Researcher: The target is a DUF4783 domain-containing protein from Bacteroidota, with this sequence: MRTFIVILISLFSFSIHASNEDTLTLSLNDAGDDIASAIREGDASKLAAFFASTIELSVPGKKGSYSKTQAEMIMREFFETYPPTSFTITAEGKSAAYSLYAIGSYVSDAKTFKTYYLIRRADTGFTLHILKFEEK

The starting minibinder is: DEEEIRRILRQFFELMEEEQRELGSDDEDADEDRDYLIFRIFLRFAMQFDDDEDQKLFVKIFNEFLNAQ

Computed backbone of the complex, before any changes:
């Protein structure tokens, strides 16, 4: 009796994951690509379109939680100070809850940074919740 | 090394599962808070690796544990 119940619960859990996830996964991948493209282009306005209403942001000299507007201004200054020559995703992962974690290599003439960010599902699409640039 | 990373992550996810059961696993806000907590811990560990290959291995194993849940 218990063995059949455990098996049914496992099969039931597997079945629940089947139906709409491919579409959401494609949308998550598209948001991830657009965010990476915005960083690679140094485009603060394009990047800020993905910011959550409050985003945890870290760049040299500024670290904290900021509004979408404040974070856009900070990133515009960062891109002007350290214009990107390349940006490459070096590692990423996805959760079952449609979050994407990413690590990237951000190269500018002056400095190289490791970039860390988190994208999460929102009511209308996907938003960027954490974005950090660490000089390495 | 890979085996040490797997052991640490196994212990981490076991603690997260126990904490979630004690808080009542039906809470939708708890699931959102769990994902945020998982990422903050992931970030702390990932930032400690100087070598890109070690960092890639850490991420690979982290994703295995996430998807095994």

Modeller: All structures and binding changes here come from computational prediction, not measurement.

Researcher: What does F39R+L43N+M47K do to the binder?

Modeller: It ranks worse, so the starting design stays as the parent sequence. Originally, binder Phe39 lies against target Tyr101 and Leu118, while binder Leu43 and Met47 cover target Tyr116. The variant cannot be placed reliably on the target. Polar side chains probably suit this largely hydrophobic patch poorly, though no single mutation can be blamed.

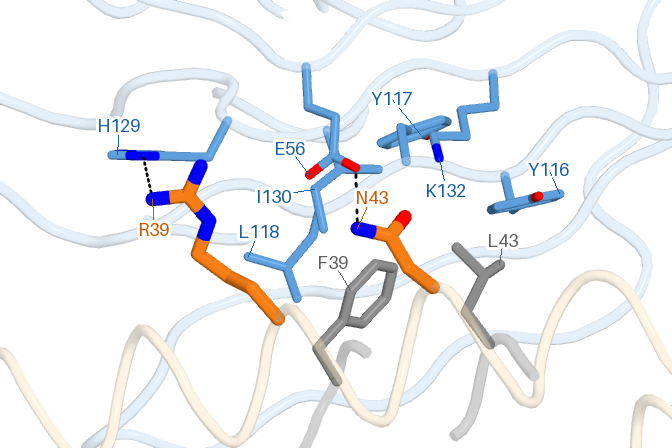
F39R and L43N near target Tyr116 and Leu118, with old side chains gray, new ones orange and target residues blue. Only one of the repeated predictions is pictured each time, with dashes for its possible hydrogen bonds; a bond that most other predictions lack is treated as absent in the text.

Researcher: What about R40A alone?

Modeller: Predicted affinity is far higher, and R40A is carried forward. Binder Arg40 forms a salt bridge with target Glu56, whereas alanine only grazes target Leu118 and Ile130. The binder shifts, losing some contacts, but its Asp35 gains a hydrogen bond to target Ser95 and its Phe39 reaches target Gly93. Removing the long arginine may let helix 2 settle more comfortably against the target's strands, outweighing the lost salt bridge.

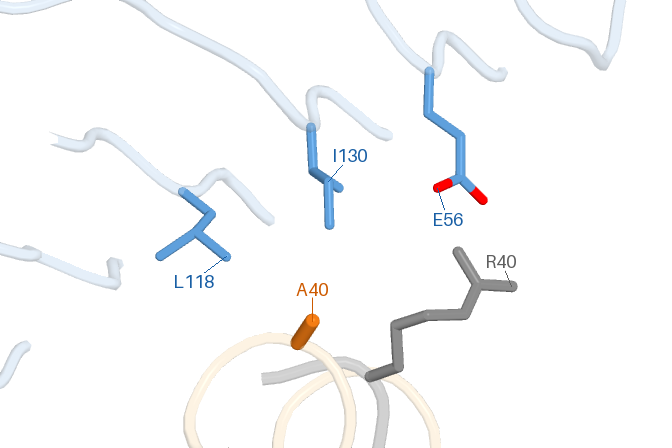
R40A with target Glu56, Leu118 and Ile130.

Researcher: How does F39N+F42Y+Q55E fare on that background?

Modeller: It comes out far behind in the prediction, with no dependable binding orientation. In the parent sequence, Phe39 and Phe42 both meet target Tyr101, and binder Gln55 hydrogen-bonds to target Lys114 and Tyr116. Asparagine offers less nonpolar surface, tyrosine adds a hydroxyl to accommodate, and glutamate lacks glutamine's hydrogen-bond donor. Any of these could contribute.

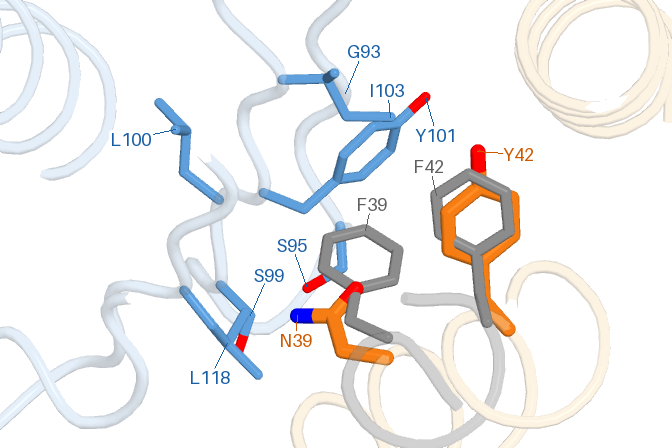
F39N and F42Y, overlaid on the parent pose, near target Gly93, Tyr101 and Leu118.

Researcher: And D33E+Y36F+F39M?

Modeller: That ranks better and becomes the parent sequence. Binder Glu33 keeps the aspartate's salt bridge to target Arg120. Binder Phe36, like the tyrosine, rests against target Leu118, Arg120 and His129. Binder Met39 covers nearly the same patch as the phenylalanine, missing target Gly93. Flexible methionine or the missing hydroxyl might improve the fit, but such similar contacts do not explain the gain.

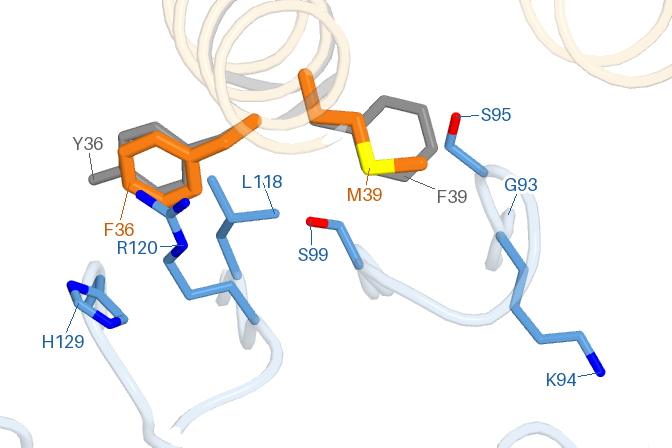
F39M and Y36F among target Ser95, Leu118, Arg120 and His129.

Researcher: What happens with E2P+D35N+A68Q?

Modeller: The combination is computed to be unfavorable. Binder positions 2 and 68 have no lasting target contact, and Asn35 preserves the hydrogen bond to target Ser95. Elsewhere, binder Glu28 loses its hydrogen bond to target Tyr98, and binder Glu32 its salt bridge to target Arg120. Whether those losses cause the decline is uncertain.

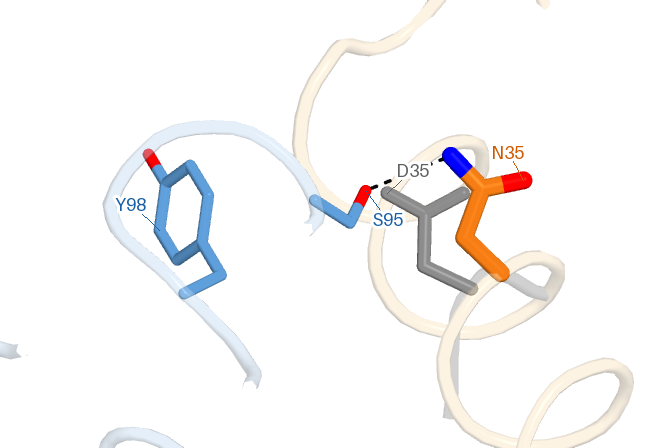
D35N beside target Ser95 and Tyr98.

Researcher: Where does D27G+D50K+A68Q land?

Modeller: It ranks about level, and the parent sequence stays. Binder positions 27 and 50 lie in loops, and 68 is in helix 3. None steadily touches the target before or after, which may be why the charge changes are tolerated.

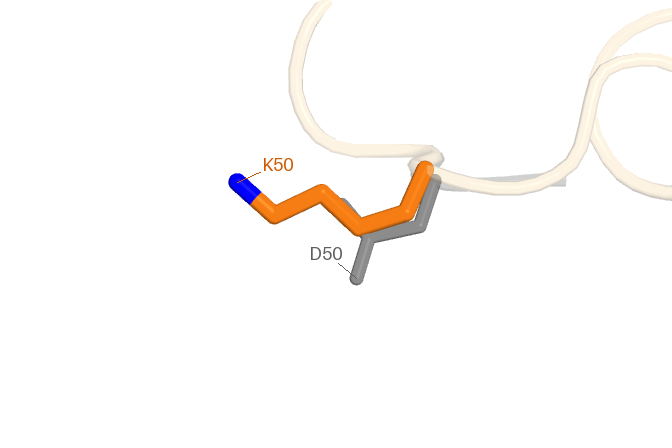
D50K, with no target residue near enough to show.

Researcher: What is the prediction for E32F+L43Y+M47Y?

Modeller: It is predicted to destabilize the complex greatly, and no trustworthy pose emerges. Binder Glu32 pairs with target Arg120 and Arg121 through salt bridges that phenylalanine cannot form. Binder Leu43 and Met47 sit against target Tyr116, where bulky tyrosines may not fit. Lost charge pairing and crowding are both plausible.

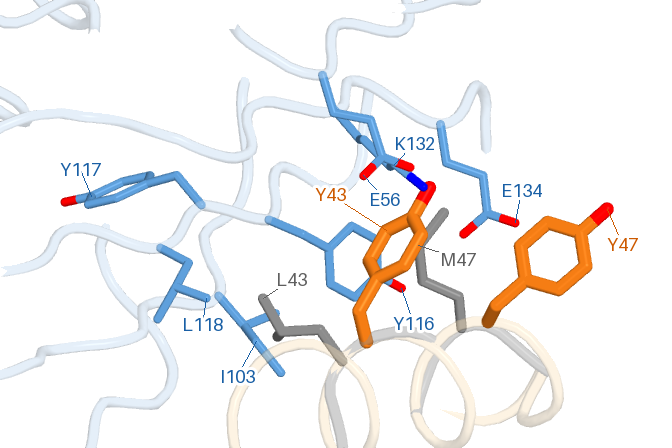
L43Y and M47Y, overlaid on the parent pose, near target Tyr116, Lys132 and Glu134.

Researcher: How about D35L+L43H+L66F?

Modeller: This variant ranks far worse, and its placement is unresolved. Leucine cannot reproduce binder Asp35's side-chain hydrogen bond to target Ser95. Histidine puts a polar ring where binder Leu43 meets target Tyr101 and Tyr116, and phenylalanine adds bulk where binder Leu66 meets target Gly93. Their effects cannot be separated.

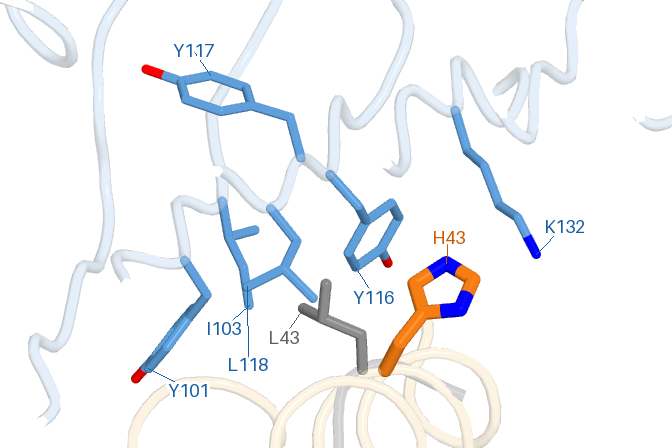
L43H, overlaid on the parent pose, with target Tyr101, Tyr116 and Leu118.

Researcher: What does M39G do by itself?

Modeller: Predicted affinity is much lower. Binder Met39 nestles among target Lys94, Ser95, Ser99, Leu100, Tyr101 and Leu118, while glycine only brushes the last two. Other contacts rearrange too, with binder Leu43 leaving target Tyr101. This single mutation shows that the side chain at 39 matters to the prediction, probably because it fills space at the interface. Glycine may also weaken the helix.

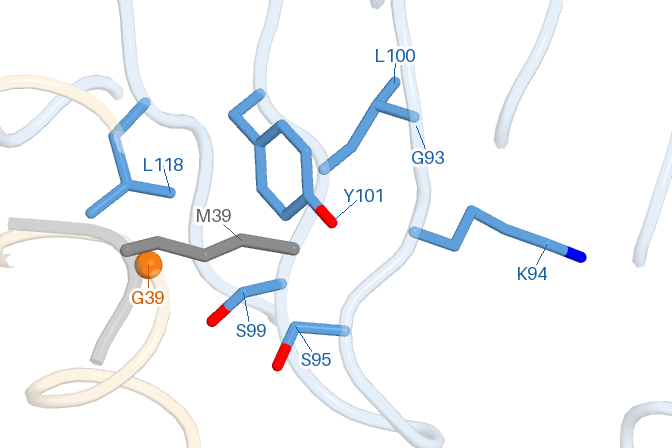
M39G facing target Lys94, Ser95, Ser99, Tyr101 and Leu118.

Researcher: And K60R?

Modeller: The ranking is essentially unchanged, so the mutation is not kept. Neither lysine nor arginine at this site in binder helix 3 holds a target contact, and the positive charge is preserved.

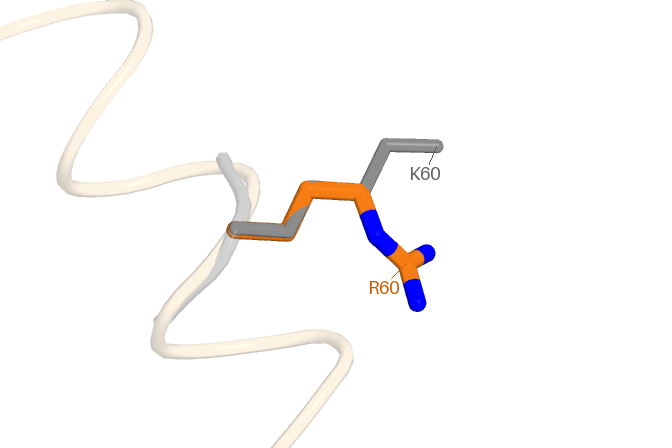
K60R, with no target residue within drawing range.

Researcher: What comes of E32S+D35H+M47L?

Modeller: It is computed to be strongly unfavorable. Binder Ser32 still touches target Tyr98 but lacks the glutamate's salt bridges to target Arg120 and Arg121, and binder Glu28 loses its hydrogen bond. Binder His35 and Leu47 retain their predecessors' contacts, adding target Tyr98 and Glu134 respectively. The extra packing apparently fails to compensate, perhaps because charge pairing matters more beside these arginines.

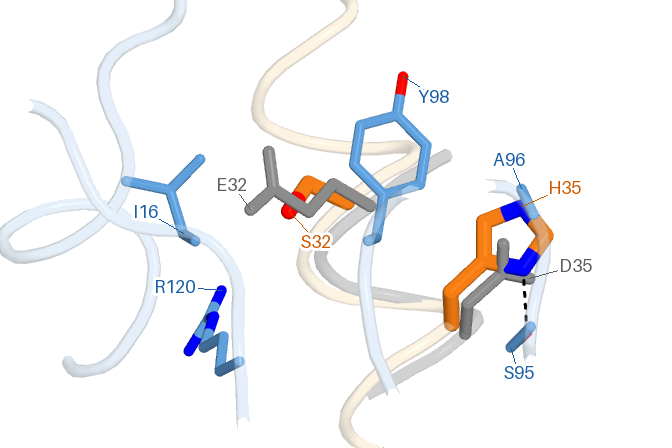
E32S and D35H near target Ser95, Tyr98 and Arg120, with the parent binder overlaid on the new pose.

Researcher: How does D31R+D35N+F65Y compare?

Modeller: It comes out behind in the prediction. Binder positions 31 and 65 make no persistent target contact, and Asn35 still hydrogen-bonds to target Ser95. However, binder Glu32 loses its salt bridges and binder Glu28 its bond to target Tyr98. Reversing the charge at 31 might make this acidic stretch less attractive to the target's arginines.

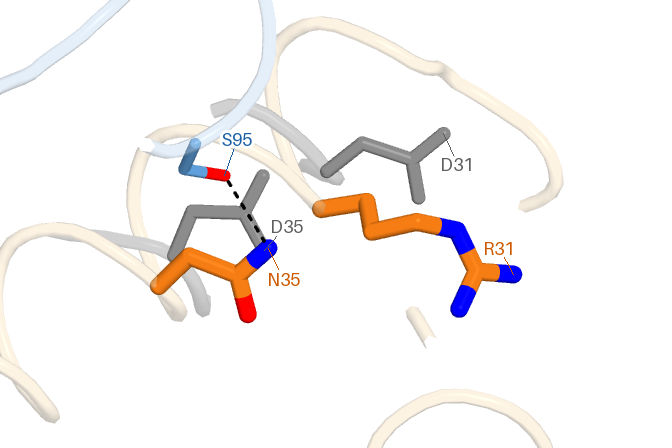
D35N and D31R with target Ser95, the parent binder overlaid on the new pose.

Researcher: What about D35Y+F36L+L66K?

Modeller: Predicted affinity is far lower, and the new contacts are too uncertain to read. Tyrosine is much larger than the aspartate facing target Ser95. Leucine removes the ring lying on target Leu118, Arg120 and His129, and lysine brings charge to a packing site at target Gly93. Each could disturb the fit.

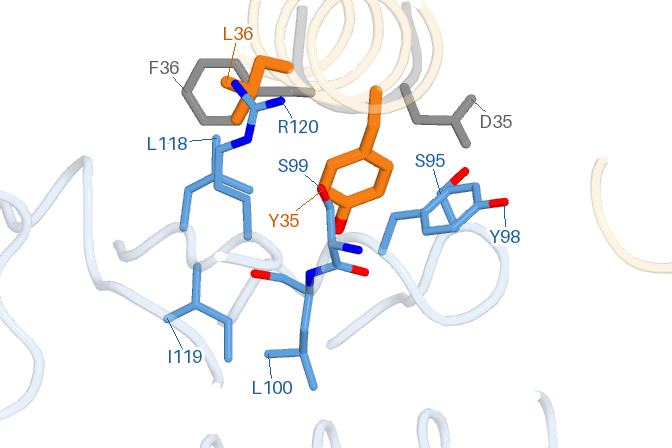
D35Y and F36L, overlaid on the parent pose, near target Ser95, Leu118 and Arg120.

Researcher: What is the result for F12M+D35N+L57A?

Modeller: This variant comes out ahead in the prediction and is the new parent sequence. Binder Asn35 keeps the bond to target Ser95 and now also leans on target Tyr98, while binder positions 12 and 57 have no steady target contact. D35N also appears in variants that rank worse, so it cannot simply take the credit. Binder Glu28, Glu32 and Arg44 even lose their links to target Tyr98, Arg120 and Glu56 respectively. The contacts leave this gain largely unexplained.

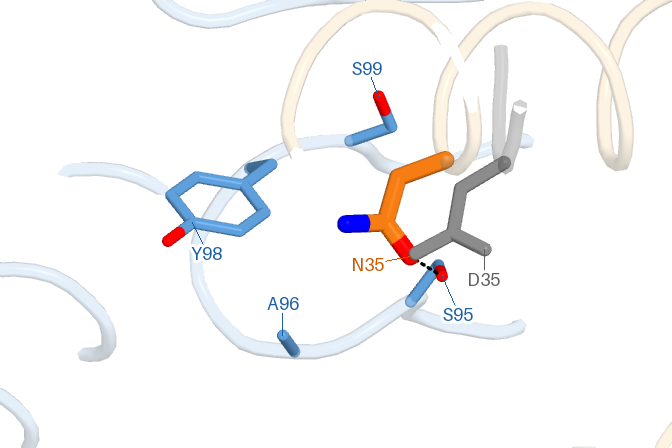
D35N alongside target Ser95, Ala96, Tyr98 and Ser99.

Researcher: And E32A+D52Y+L66E?

Modeller: It ranks much worse. Binder Ala32 gives up the salt bridge to target Arg121, and binder Tyr52 trades one with target Lys114 for contact with target Thr90. Binder Glu66 scarcely reaches target Ser95, where leucine meets both Gly93 and Ser95. The binder shifts and gains some packing elsewhere, but its Met39 leaves target Lys94, Ser99 and Leu100. The replaced residues may together hold the central patch in register.

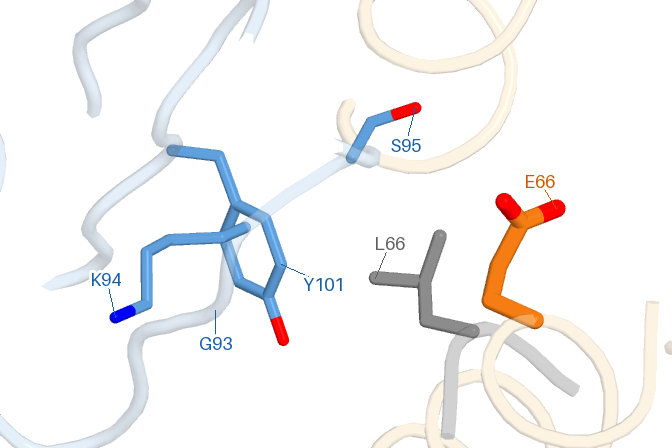
L66E near target Gly93, Lys94, Ser95 and Tyr101.

Researcher: How does I38R+L43I+D50K do?

Modeller: It is predicted to stabilize the complex, and all three mutations join the parent sequence. Binder positions 38 and 50 remain without stable target contacts. Binder Ile43 keeps target Tyr116 but loses Tyr101. Meanwhile, binder Glu33 gains a hydrogen bond to target Tyr98, and binder Phe36 and Met47 reach target Ser99 and Glu134 respectively. Isoleucine is hydrophobic like leucine but branches differently, which may adjust how the helix sits, although no variant isolates it.

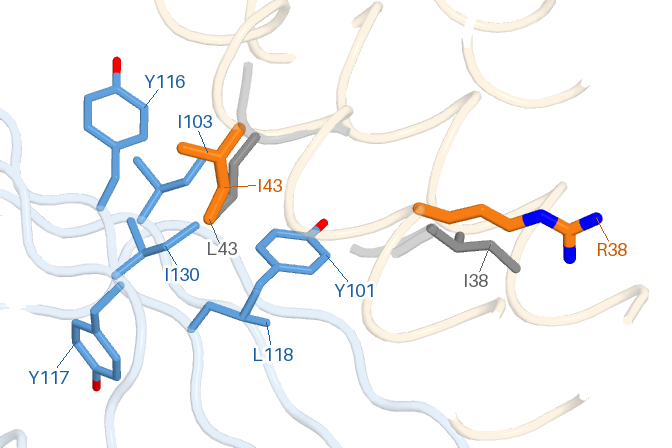
L43I and I38R with target Tyr101, Tyr116 and Leu118.

Researcher: What follows from E33D+F42W+A46Y?

Modeller: The set is computed to be highly unfavorable, with no convincing bound arrangement. Aspartate shortens the side chain that reaches target Tyr98 and Arg120. Tryptophan enlarges the ring against target Tyr101, and tyrosine replaces an alanine that just skims target Tyr116. Crowding is a reasonable guess, since a light contact need not mean room for a ring.

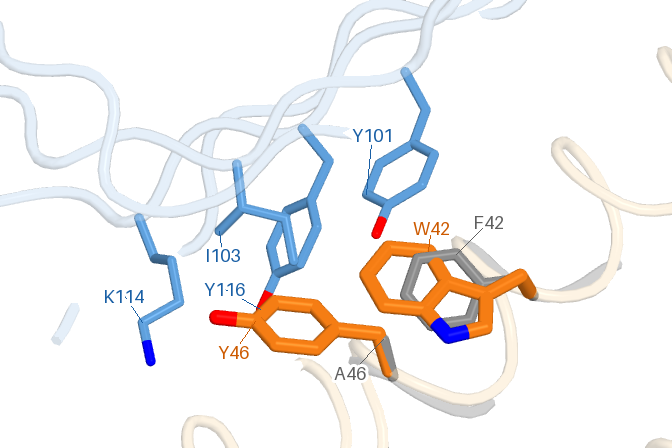
F42W and A46Y, overlaid on the parent pose, near target Tyr101 and Tyr116.

Researcher: What about M16I+G24K+A68Q?

Modeller: Predicted affinity is about the same, and the parent sequence is retained. None of these binder positions engages the target consistently, before or after. Binder Glu32 loses its salt bridge to target Arg121, suggesting that this pairing alone is not decisive.

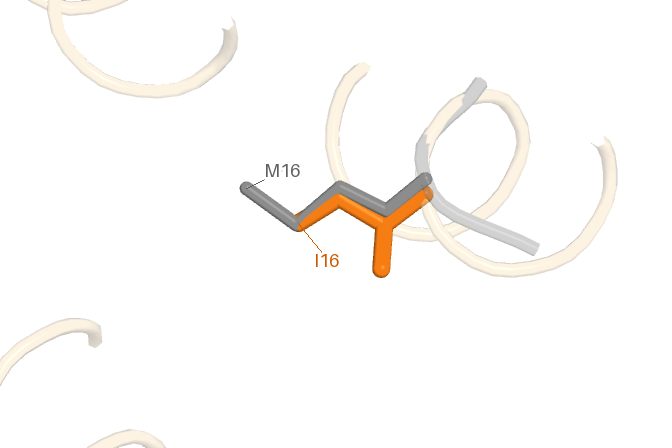
M16I, with no target residue close enough to appear.

Researcher: Which design is best overall?

Modeller: The one carrying F12M+D33E+D35N+Y36F+I38R+F39M+R40A+L43I+D50K+L57A, which ranks far better than the start and has a confidently predicted interface. Its sequence is: DEEEIRRILRQMFELMEEEQRELGSDDEDADEERNFLRMAIFIRFAMQFKDDEDQKAFVKIFNEFLNAQ

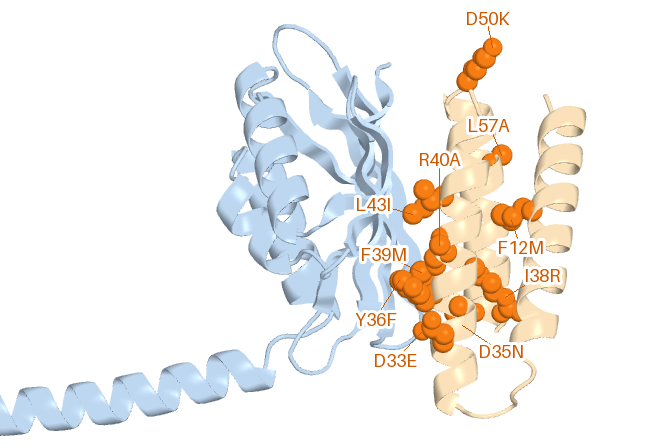
The final complex, with the target pale blue, the binder pale orange and side chains that differ from the start as orange spheres.

Researcher: What does this target want from a binder?

Modeller: The predictions favor a hydrophobic face on helix 2 laid across the target's strands. Binder Met39 fills the patch around target Tyr101 and Leu118, with binder Phe36 against target Leu118, Arg120 and His129. Binder Phe42 and Phe62 meet target Tyr101, while binder Ile43 and Met47 cover target Tyr116. At binder position 40, small alanine is strongly favored over arginine.

Around that center, the favored design is mostly polar. Acidic binder residues Glu32 and Glu33 pair with target Arg121 and Arg120, and binder Asp52 with target Lys114 and Lys136. Binder amides supply hydrogen bonds: Asn35 to target Ser95, Gln55 to target Lys114 and Tyr116, and Asn63 to target Tyr101 and the Glu92 backbone.

The clearest thing to avoid in the binder is glycine at 39. With less certainty, because the mutations come in groups, the predictions also disfavor polar residues at 39 and 43, larger rings at 42, 43, 46 and 47, charge at 66, and removing the acids at 32 and 52.